# Shaping a minibinder against an SseB N-terminal domain protein

The target is an SseB protein N-terminal domain-containing protein from Chloroflexales.

Target sequence: MDAQLFITAALQAGYGVEAAEVALVWARDRLLQGGGSPGRMYIFRSAGNGGGGAGQPPPPTRPRVLLAFRSADDALSFAQASGLGTSPRLAAMGLGQLLTALIQRPSIGALLVASEGDGVLLAGLPTGARIERAALLDQLQIADCRL

Starting binder: MRRYRRRLGENRLLLVVAKGHYVLIMFFAGDPLTFFPLTRREAEDFARARTPREIIRFFRKYGIDLGNYEAEQ

Predicted complex (target, then binder):
């Protein structure tokens, strides 16, 4: 289901199934190089439903970074240290779901998966494994051309 | 560490200021949590923006995507 969601999103963006599968392996390998298993990851979601915007918005000038954690404990430690409180909901997601968000939301320019035990926002930005949206799209393009 | 909280409709914004680092954390309705690193000057400007109009002006000045909020204005 998780990988299938990403494959579907890649098809809708004009890439082939095999290209999507290659890109997914590439992304998984990058997260392994950043340490730890790329199993279930955790993000915060805001309550409520976003308005349904029709059409394709233009890419933003300065895209945002989506932050994910390798454990629920790390996410909750981050929420406590940063003062987010209990309003944001913690959601478990697989890599395919996160990559789908990257493809479908041009306002998100990168996924940052924080290193284990690095859920506290001290001295600046969290450290971890990064998957740039542009790099993911490049992987899809390169794999698609080789087919 | 200093924290500045703002609301923009149902969206929540949190500026975290820690030694030499300025991070804007954005909880937009229906979106996952994202963050955006700011310069010192940008962080100072955000800290002075208190009303929704001032916050929108801040985002437009620095080219930060407001998502669906602009469609509601």
């Amino acid at each position: 289901m998780d990988a299938q969601l990403f494959i579907t999103a890649a098809l809708q963006a004009g890439y082939g199934v095999e290209a999507a599968e290659v890109a997914l392996v590439w992304a998984r390998d990058r997260l392994l190089q950043g340490g730890g298993s790329p199993g279930r990851m955790y993000i915060f979601r805001s309550a409520g439903n976003g308005g349904g915007g029709a059409g394709q918005p233009p890419p933003p000038t300065r895209p945002r970074v989506l932050l994910a954690f390798r454990s629920a404990d790390d996410a909750l430690s981050f929420a406590q240290a940063s003062g987010l409180g209990t309003s944001p909901r913690l959601a478990a997601m697989g890599l395919g779901q996160l990559l789908t968000a990257l493809i479908q939301r041009p306002s998100i320019g990168a996924l940052l998966v924080a290193s284990e035990g690095d859920g506290v926002l001290l001295a600046g930005l969290p450290t971890g494994a990064r998957i740039e949206r542009a790099a993911l799209l490049d992987q899809l393009q390169i794999a698609d051309c080789r087919l | 560490m200093r924290r500045y909280r703002r609301r923009l409709g149902e969206n929540r914004l949190l500026l975290v200021v820690a030694k030499g680092h300025y991070v804007l954390i954005m909880f937009f309705a229906g979106d996952p949590l994202t963050f955006f690193p700011l310069t010192r000057r940008e962080a100072e400007d955000f800290a002075r923006a208190r009303t929704p109009r001032e916050i929108i002006r801040f985002f437009r000045k620095y080219g930060i995507d407001l998502g669906n909020y602009e469609a509601e204005q």

All structures and changes in binding described here are computational predictions, not experimental observations.

## The binder's strands

Round 1 changes A to S at position 18, in the binder's second strand, where alanine grazes target A123. The calculation is indifferent, and the starting design stays. Serine makes the same faint contact, its hydroxyl apparently adding little.

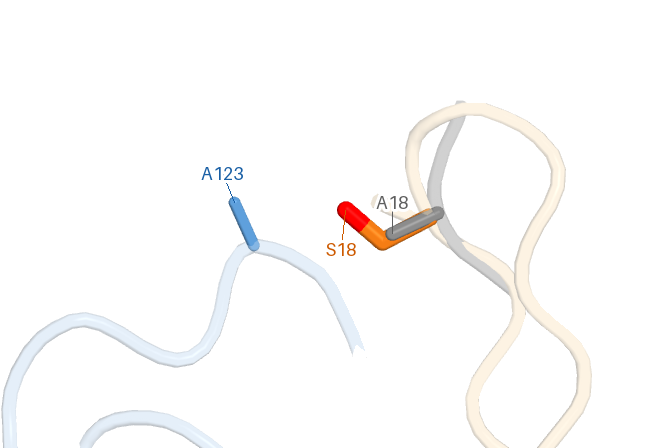
A to S at position 18 beside target A123, with the old side chain gray, the new one orange and the target blue. Only one of the repeated predictions is pictured each time, with dashes for its possible hydrogen bonds; the text goes by what most predictions agree on, which may be fewer bonds.

Round 2 changes T to N at position 34, in the fourth strand, where threonine rests against target R64, V65, L66 and I108. The variant underperforms in silico and is dropped. Its placement on the target is uncertain, but asparagine lacks threonine's methyl group and preference for strands, and either could matter.

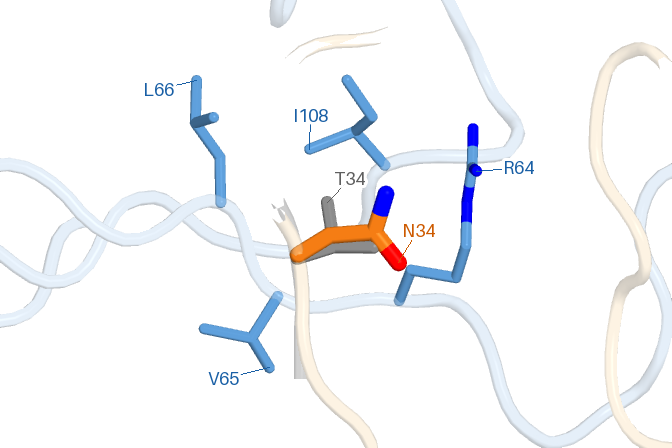
T to N at position 34, with target R64, V65, L66 and I108.

Round 3 changes I to Y at position 25, in the third strand, where isoleucine only brushes target F78, S82 and L84. The calculation strongly favors this variant, which becomes the best design so far. Tyrosine reaches target L67, F78, L122 and P126, while binder V23 and F35 gain contact with target P126, and binder L33 with target F78. The larger ring probably fills a hydrophobic hollow and helps its neighbors settle.

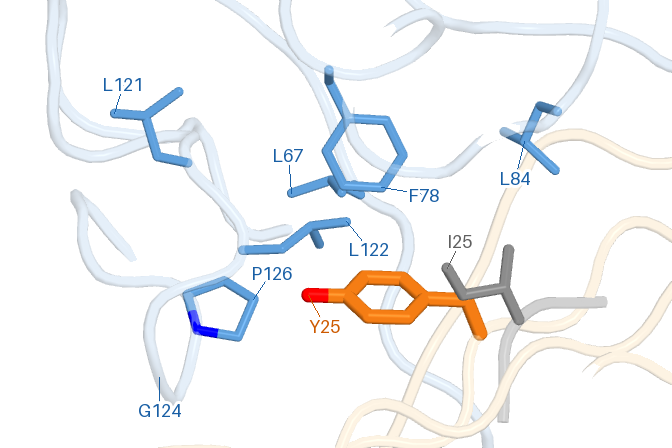
I to Y at position 25, with target L67, F78, L122 and P126.

## Loops and their neighboring strands

Round 4 changes D to W at position 65, a loop residue that forms a salt bridge with target R64 and touches S107. The variant is level with the best design so far and, like every tie, is not carried forward. Tryptophan lies against target P57, P60 and S107, so packing on prolines may offset the lost charge pair.

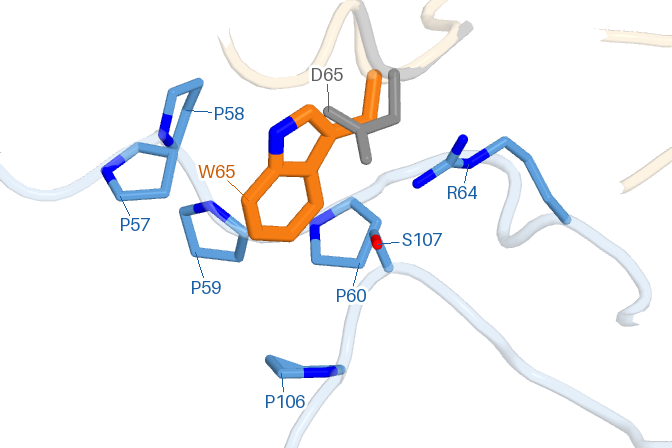
D to W at position 65, with target P57, P60, R64 and S107.

Round 5 combines K to R at position 19 with D to Y at position 65. The loop lysine skims target A123, and the aspartate meets target R64 and S107. The prediction hardly moves. Arginine sits more fully against A123 and tyrosine contacts target T61 and S107, perhaps another even exchange of salt bridge for packing.

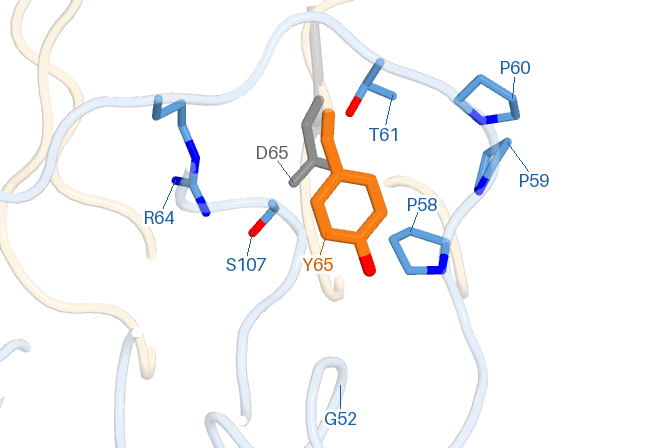
D to Y at position 65, with target T61, R64 and S107.

Round 6 makes two strand mutations, V to I at position 16 and M to Q at position 26, whose original residues touch target L122 and R64, respectively. The calculation shows no preference. Isoleucine shifts to target S82 and L121, and glutamine hydrogen bonds to R64. Losses elsewhere, including binder F28's contact with that arginine, may cancel any gain.

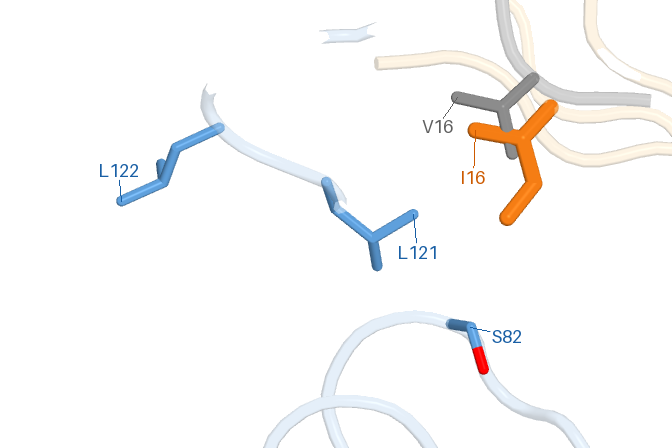
V to I at position 16, with target S82, L121 and L122.

Round 7 changes V to L at position 23 and F to A at position 27, both in the third strand. Valine contacts target L125 and P126, while phenylalanine covers target F44, R45, S46 and P88. The pair is disfavored by the calculation and set aside. Leucine keeps valine's partners, but alanine offers only a backbone hydrogen bond to S46. Losing the ring is the likelier cause, although leucine could contribute, since binder Y25 also loses target P126.

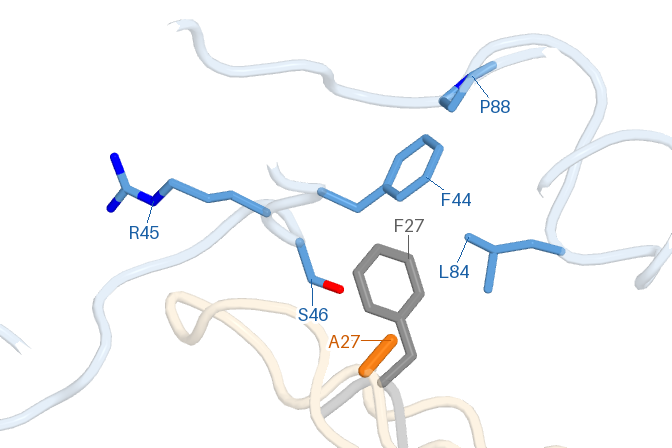
F to A at position 27, with target F44, R45, S46 and P88.

Round 8 pairs L to V at position 14 with D to P at position 31. The second-strand leucine touches target S82; the loop aspartate forms salt bridges with target R64 and R105 and a backbone hydrogen bond with S46. In silico, this variant underperforms the best design so far. Valine meets target L84, while proline makes only glancing contacts. Proline has neither a charge nor a backbone NH, which could explain the decline, though the mutations are not separated.

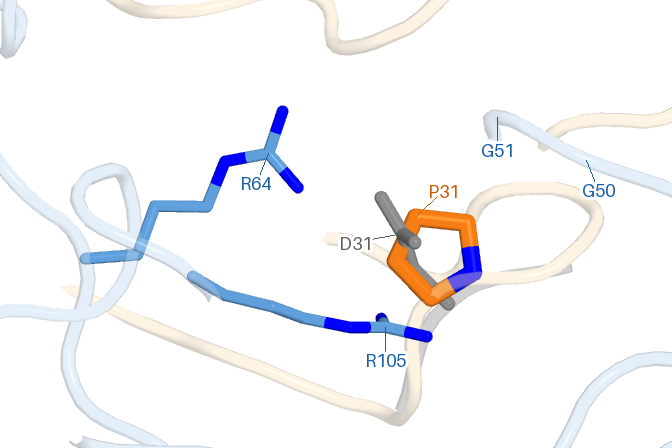
D to P at position 31, with target G50, G51, R64 and R105.

Round 9 changes A to R at position 18 and L to R at position 33. Alanine lies against target A123. The loop leucine touches target F44 and F78, and its backbone hydrogen bonds to those of F44 and L67. The calculation strongly disfavors the variant, which is discarded. No reliable bound arrangement emerges. Burying a charge among aromatic rings at position 33 is a plausible cause, but the other arginine may share responsibility.

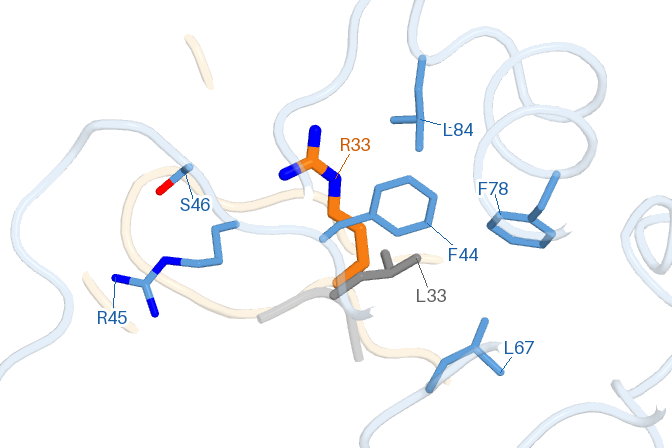
L to R at position 33, with target F44, L67, F78 and L84.

## The hydrophobic face of the sheet

Round 10 changes V to F at position 16, where valine contacts target L122. The computed result is essentially unchanged. The ring meets target L121 instead, apparently trading one leucine contact for another.

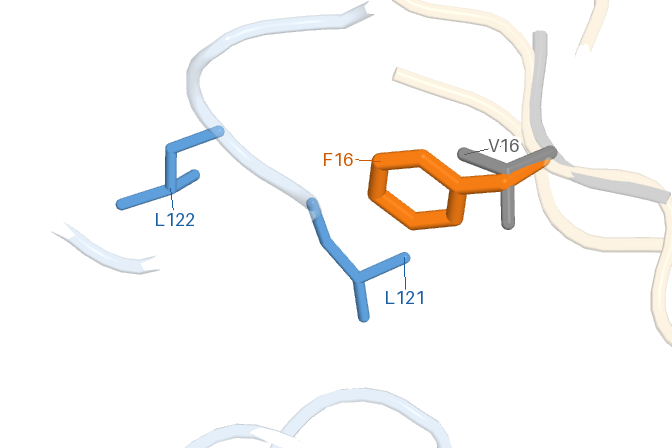
V to F at position 16, with target L121 and L122.

Round 11 combines F to M at position 35 with D to Y at position 65. The fourth-strand phenylalanine pairs its backbone with target V65 and nestles among V65, L67, L112 and P126; the aspartate meets target R64 and S107. The combination underperforms in silico and is dropped. Methionine keeps the backbone bond but loses L67 and L112, while tyrosine touches target P59, T61 and S107. Because round 5 tolerates that tyrosine, the missing ring at position 35 is the likelier cause.

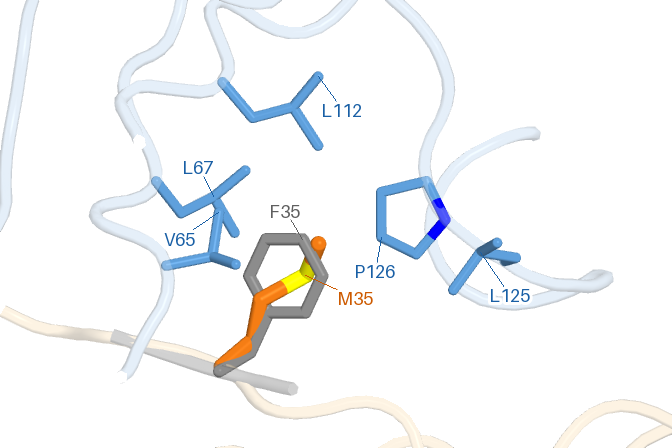
F to M at position 35, with target V65, L67, L112 and P126.

Round 12 changes Y to W at position 25, where tyrosine sits among target L67, F78, L122 and P126. The two perform alike in silico, so tyrosine stays. Tryptophan has the same partners, while a few contacts elsewhere lapse, suggesting that tyrosine already fills the useful space.

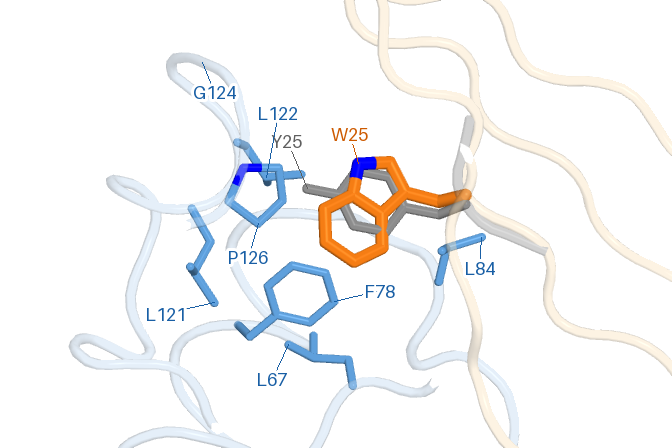
Y to W at position 25, with target L67, F78, L122 and P126.

Round 13 changes P to W at position 37, in the fourth strand. Proline touches target L125, and its backbone hydrogen bonds to target R62. The calculation favors neither version. Tryptophan retains the bond and reaches target P126, but binder V23 and T34 lose target L125 and I108, respectively, perhaps offsetting the larger surface.

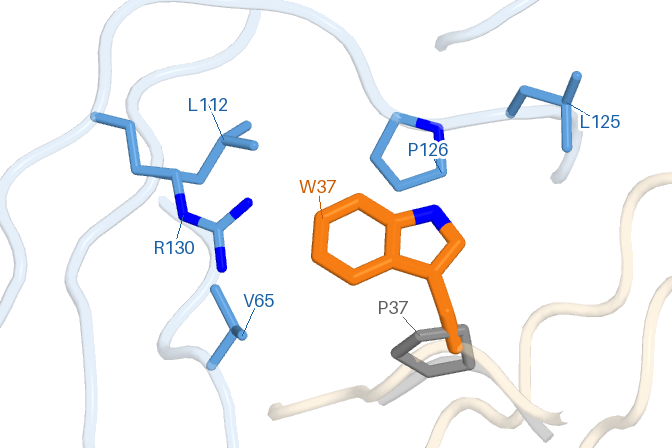
P to W at position 37, with target V65, L112, L125 and P126.

## The rim of the interface

Round 14 alters two loops, with K to E at position 19 and A to S at position 29. Lysine grazes target A123, and alanine skims the target loop from S46 to G50. The predicted effect is neutral. Both replacements remain loosely engaged, which probably explains why even a charge reversal is tolerated.

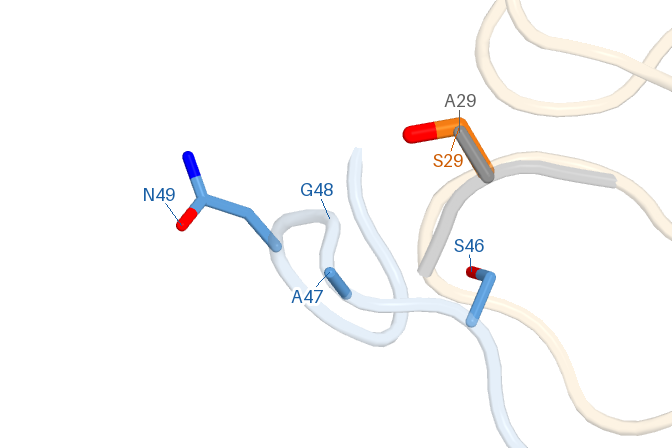
A to S at position 29, with target S46, A47, G48 and N49.

Round 15 changes K to N at position 19, where lysine is in faint contact with target A123. The variant ties with the best design so far. Asparagine hydrogen bonds to the backbone of A123, but binder D31 loses its backbone bond to target S46, possibly balancing the gain.

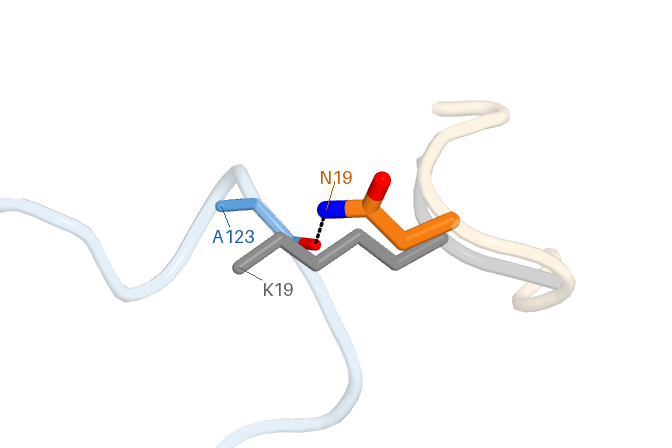
K to N at position 19, with target A123.

Round 16 changes N to L at position 68, a loop site that brushes target G50 and G51. The calculation registers little difference. Leucine finds no lasting partner, presumably because this glycine-rich stretch offers little hydrophobic surface.

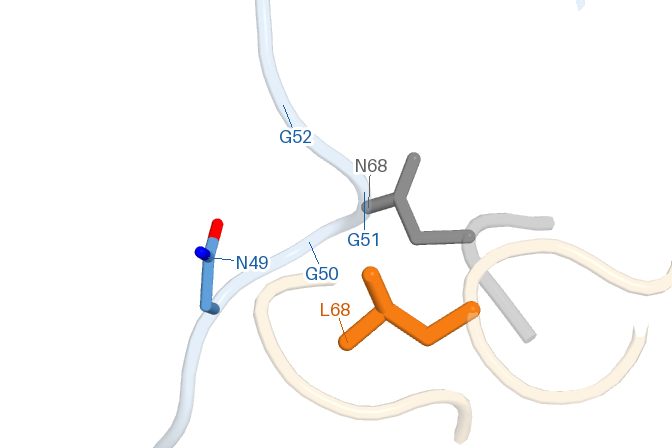
N to L at position 68, with target N49, G50, G51 and G52.

Round 17 changes N to Y at position 68, replacing the same light contact with target G50 and G51. The outcome is again level in silico. Tyrosine also makes no stable contact, suggesting that this position lies outside the working interface.

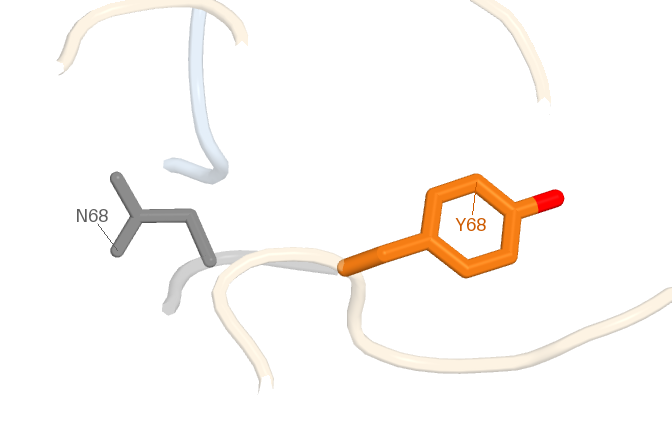
N to Y at position 68, with the old binder overlaid on the new pose and no target residue near enough to draw.

Round 18 changes R to K at position 5, in the first strand, where arginine hydrogen bonds to the backbone of target G83. Predicted binding stays about the same. Lysine merely skims target S82 and G83, so that bond appears dispensable.

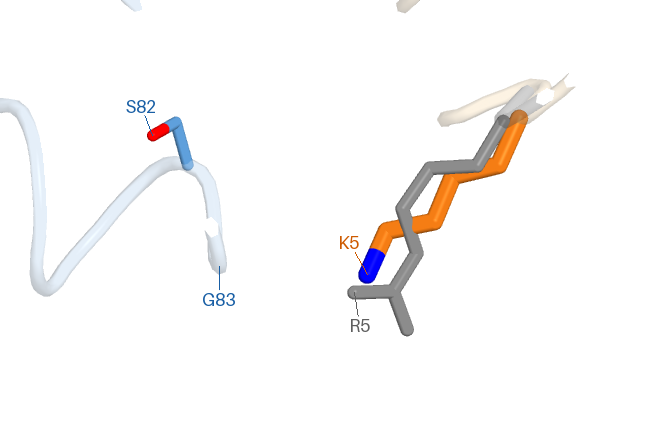
R to K at position 5, with target S82 and G83.

Round 19 combines K to N at position 19 with F to V at position 36. Lysine grazes target A123, and the fourth-strand phenylalanine leans on target R62 and R64. The pair outperforms the best design so far in silico, and both mutations are kept. Asparagine again bonds to the A123 backbone, valine retains both arginines, and binder I64 gains contact with target R62. Since the asparagine alone is neutral in round 15, the benefit probably comes from valine or from the combination. The contacts explain little, but valine's preference for strands may help.

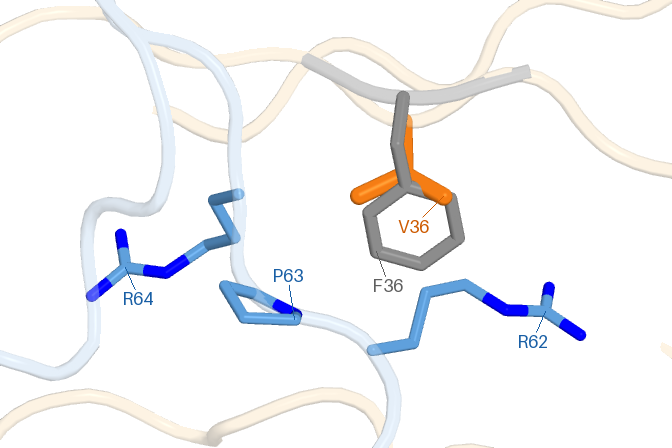
F to V at position 36, with target R62, P63 and R64.

## The assembled interface

The best design overall carries I to Y at position 25, K to N at position 19 and F to V at position 36. It far outperforms the start in silico, and its interface is predicted with confidence.

Final binder: MRRYRRRLGENRLLLVVANGHYVLYMFFAGDPLTFVPLTRREAEDFARARTPREIIRFFRKYGIDLGNYEAEQ

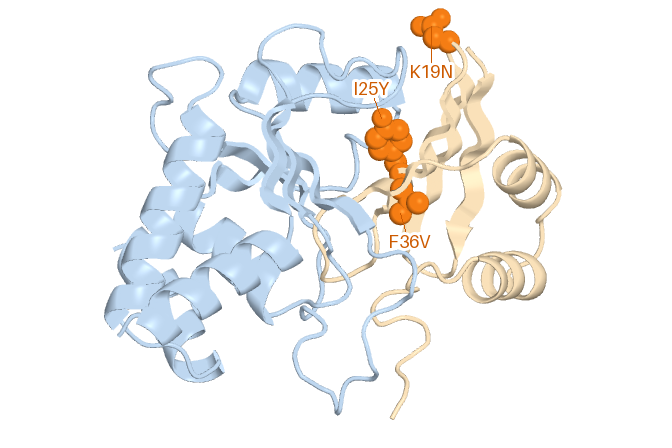
The final complex, with the target pale blue, the binder pale orange and side chains that differ from the start as orange spheres.

The predictions favor a binder that pairs its backbone with target F44, V65 and L67 through positions 33 and 35, and covers the adjoining hydrophobic surface. The clearest preference is for a large aromatic residue, tyrosine or tryptophan, at binder position 25, facing target F78 and P126. Along the fourth strand, the calculation prefers threonine to asparagine at 34 and, alongside binder N19, valine to phenylalanine at 36.

Paired mutations suggest, less directly, keeping aromatic rings at binder positions 27 and 35, leucine at 33, and aspartate at 31 beside target R64 and R105. Variants that remove those rings, put a charge at 33 or place proline at 31 are disfavored. The single mutations tried at binder positions 5, 16, 18, 19, 37, 65 and 68 make little predicted difference, so extra bulk or an isolated hydrogen bond at the periphery appears to matter less than a well-filled hydrophobic center.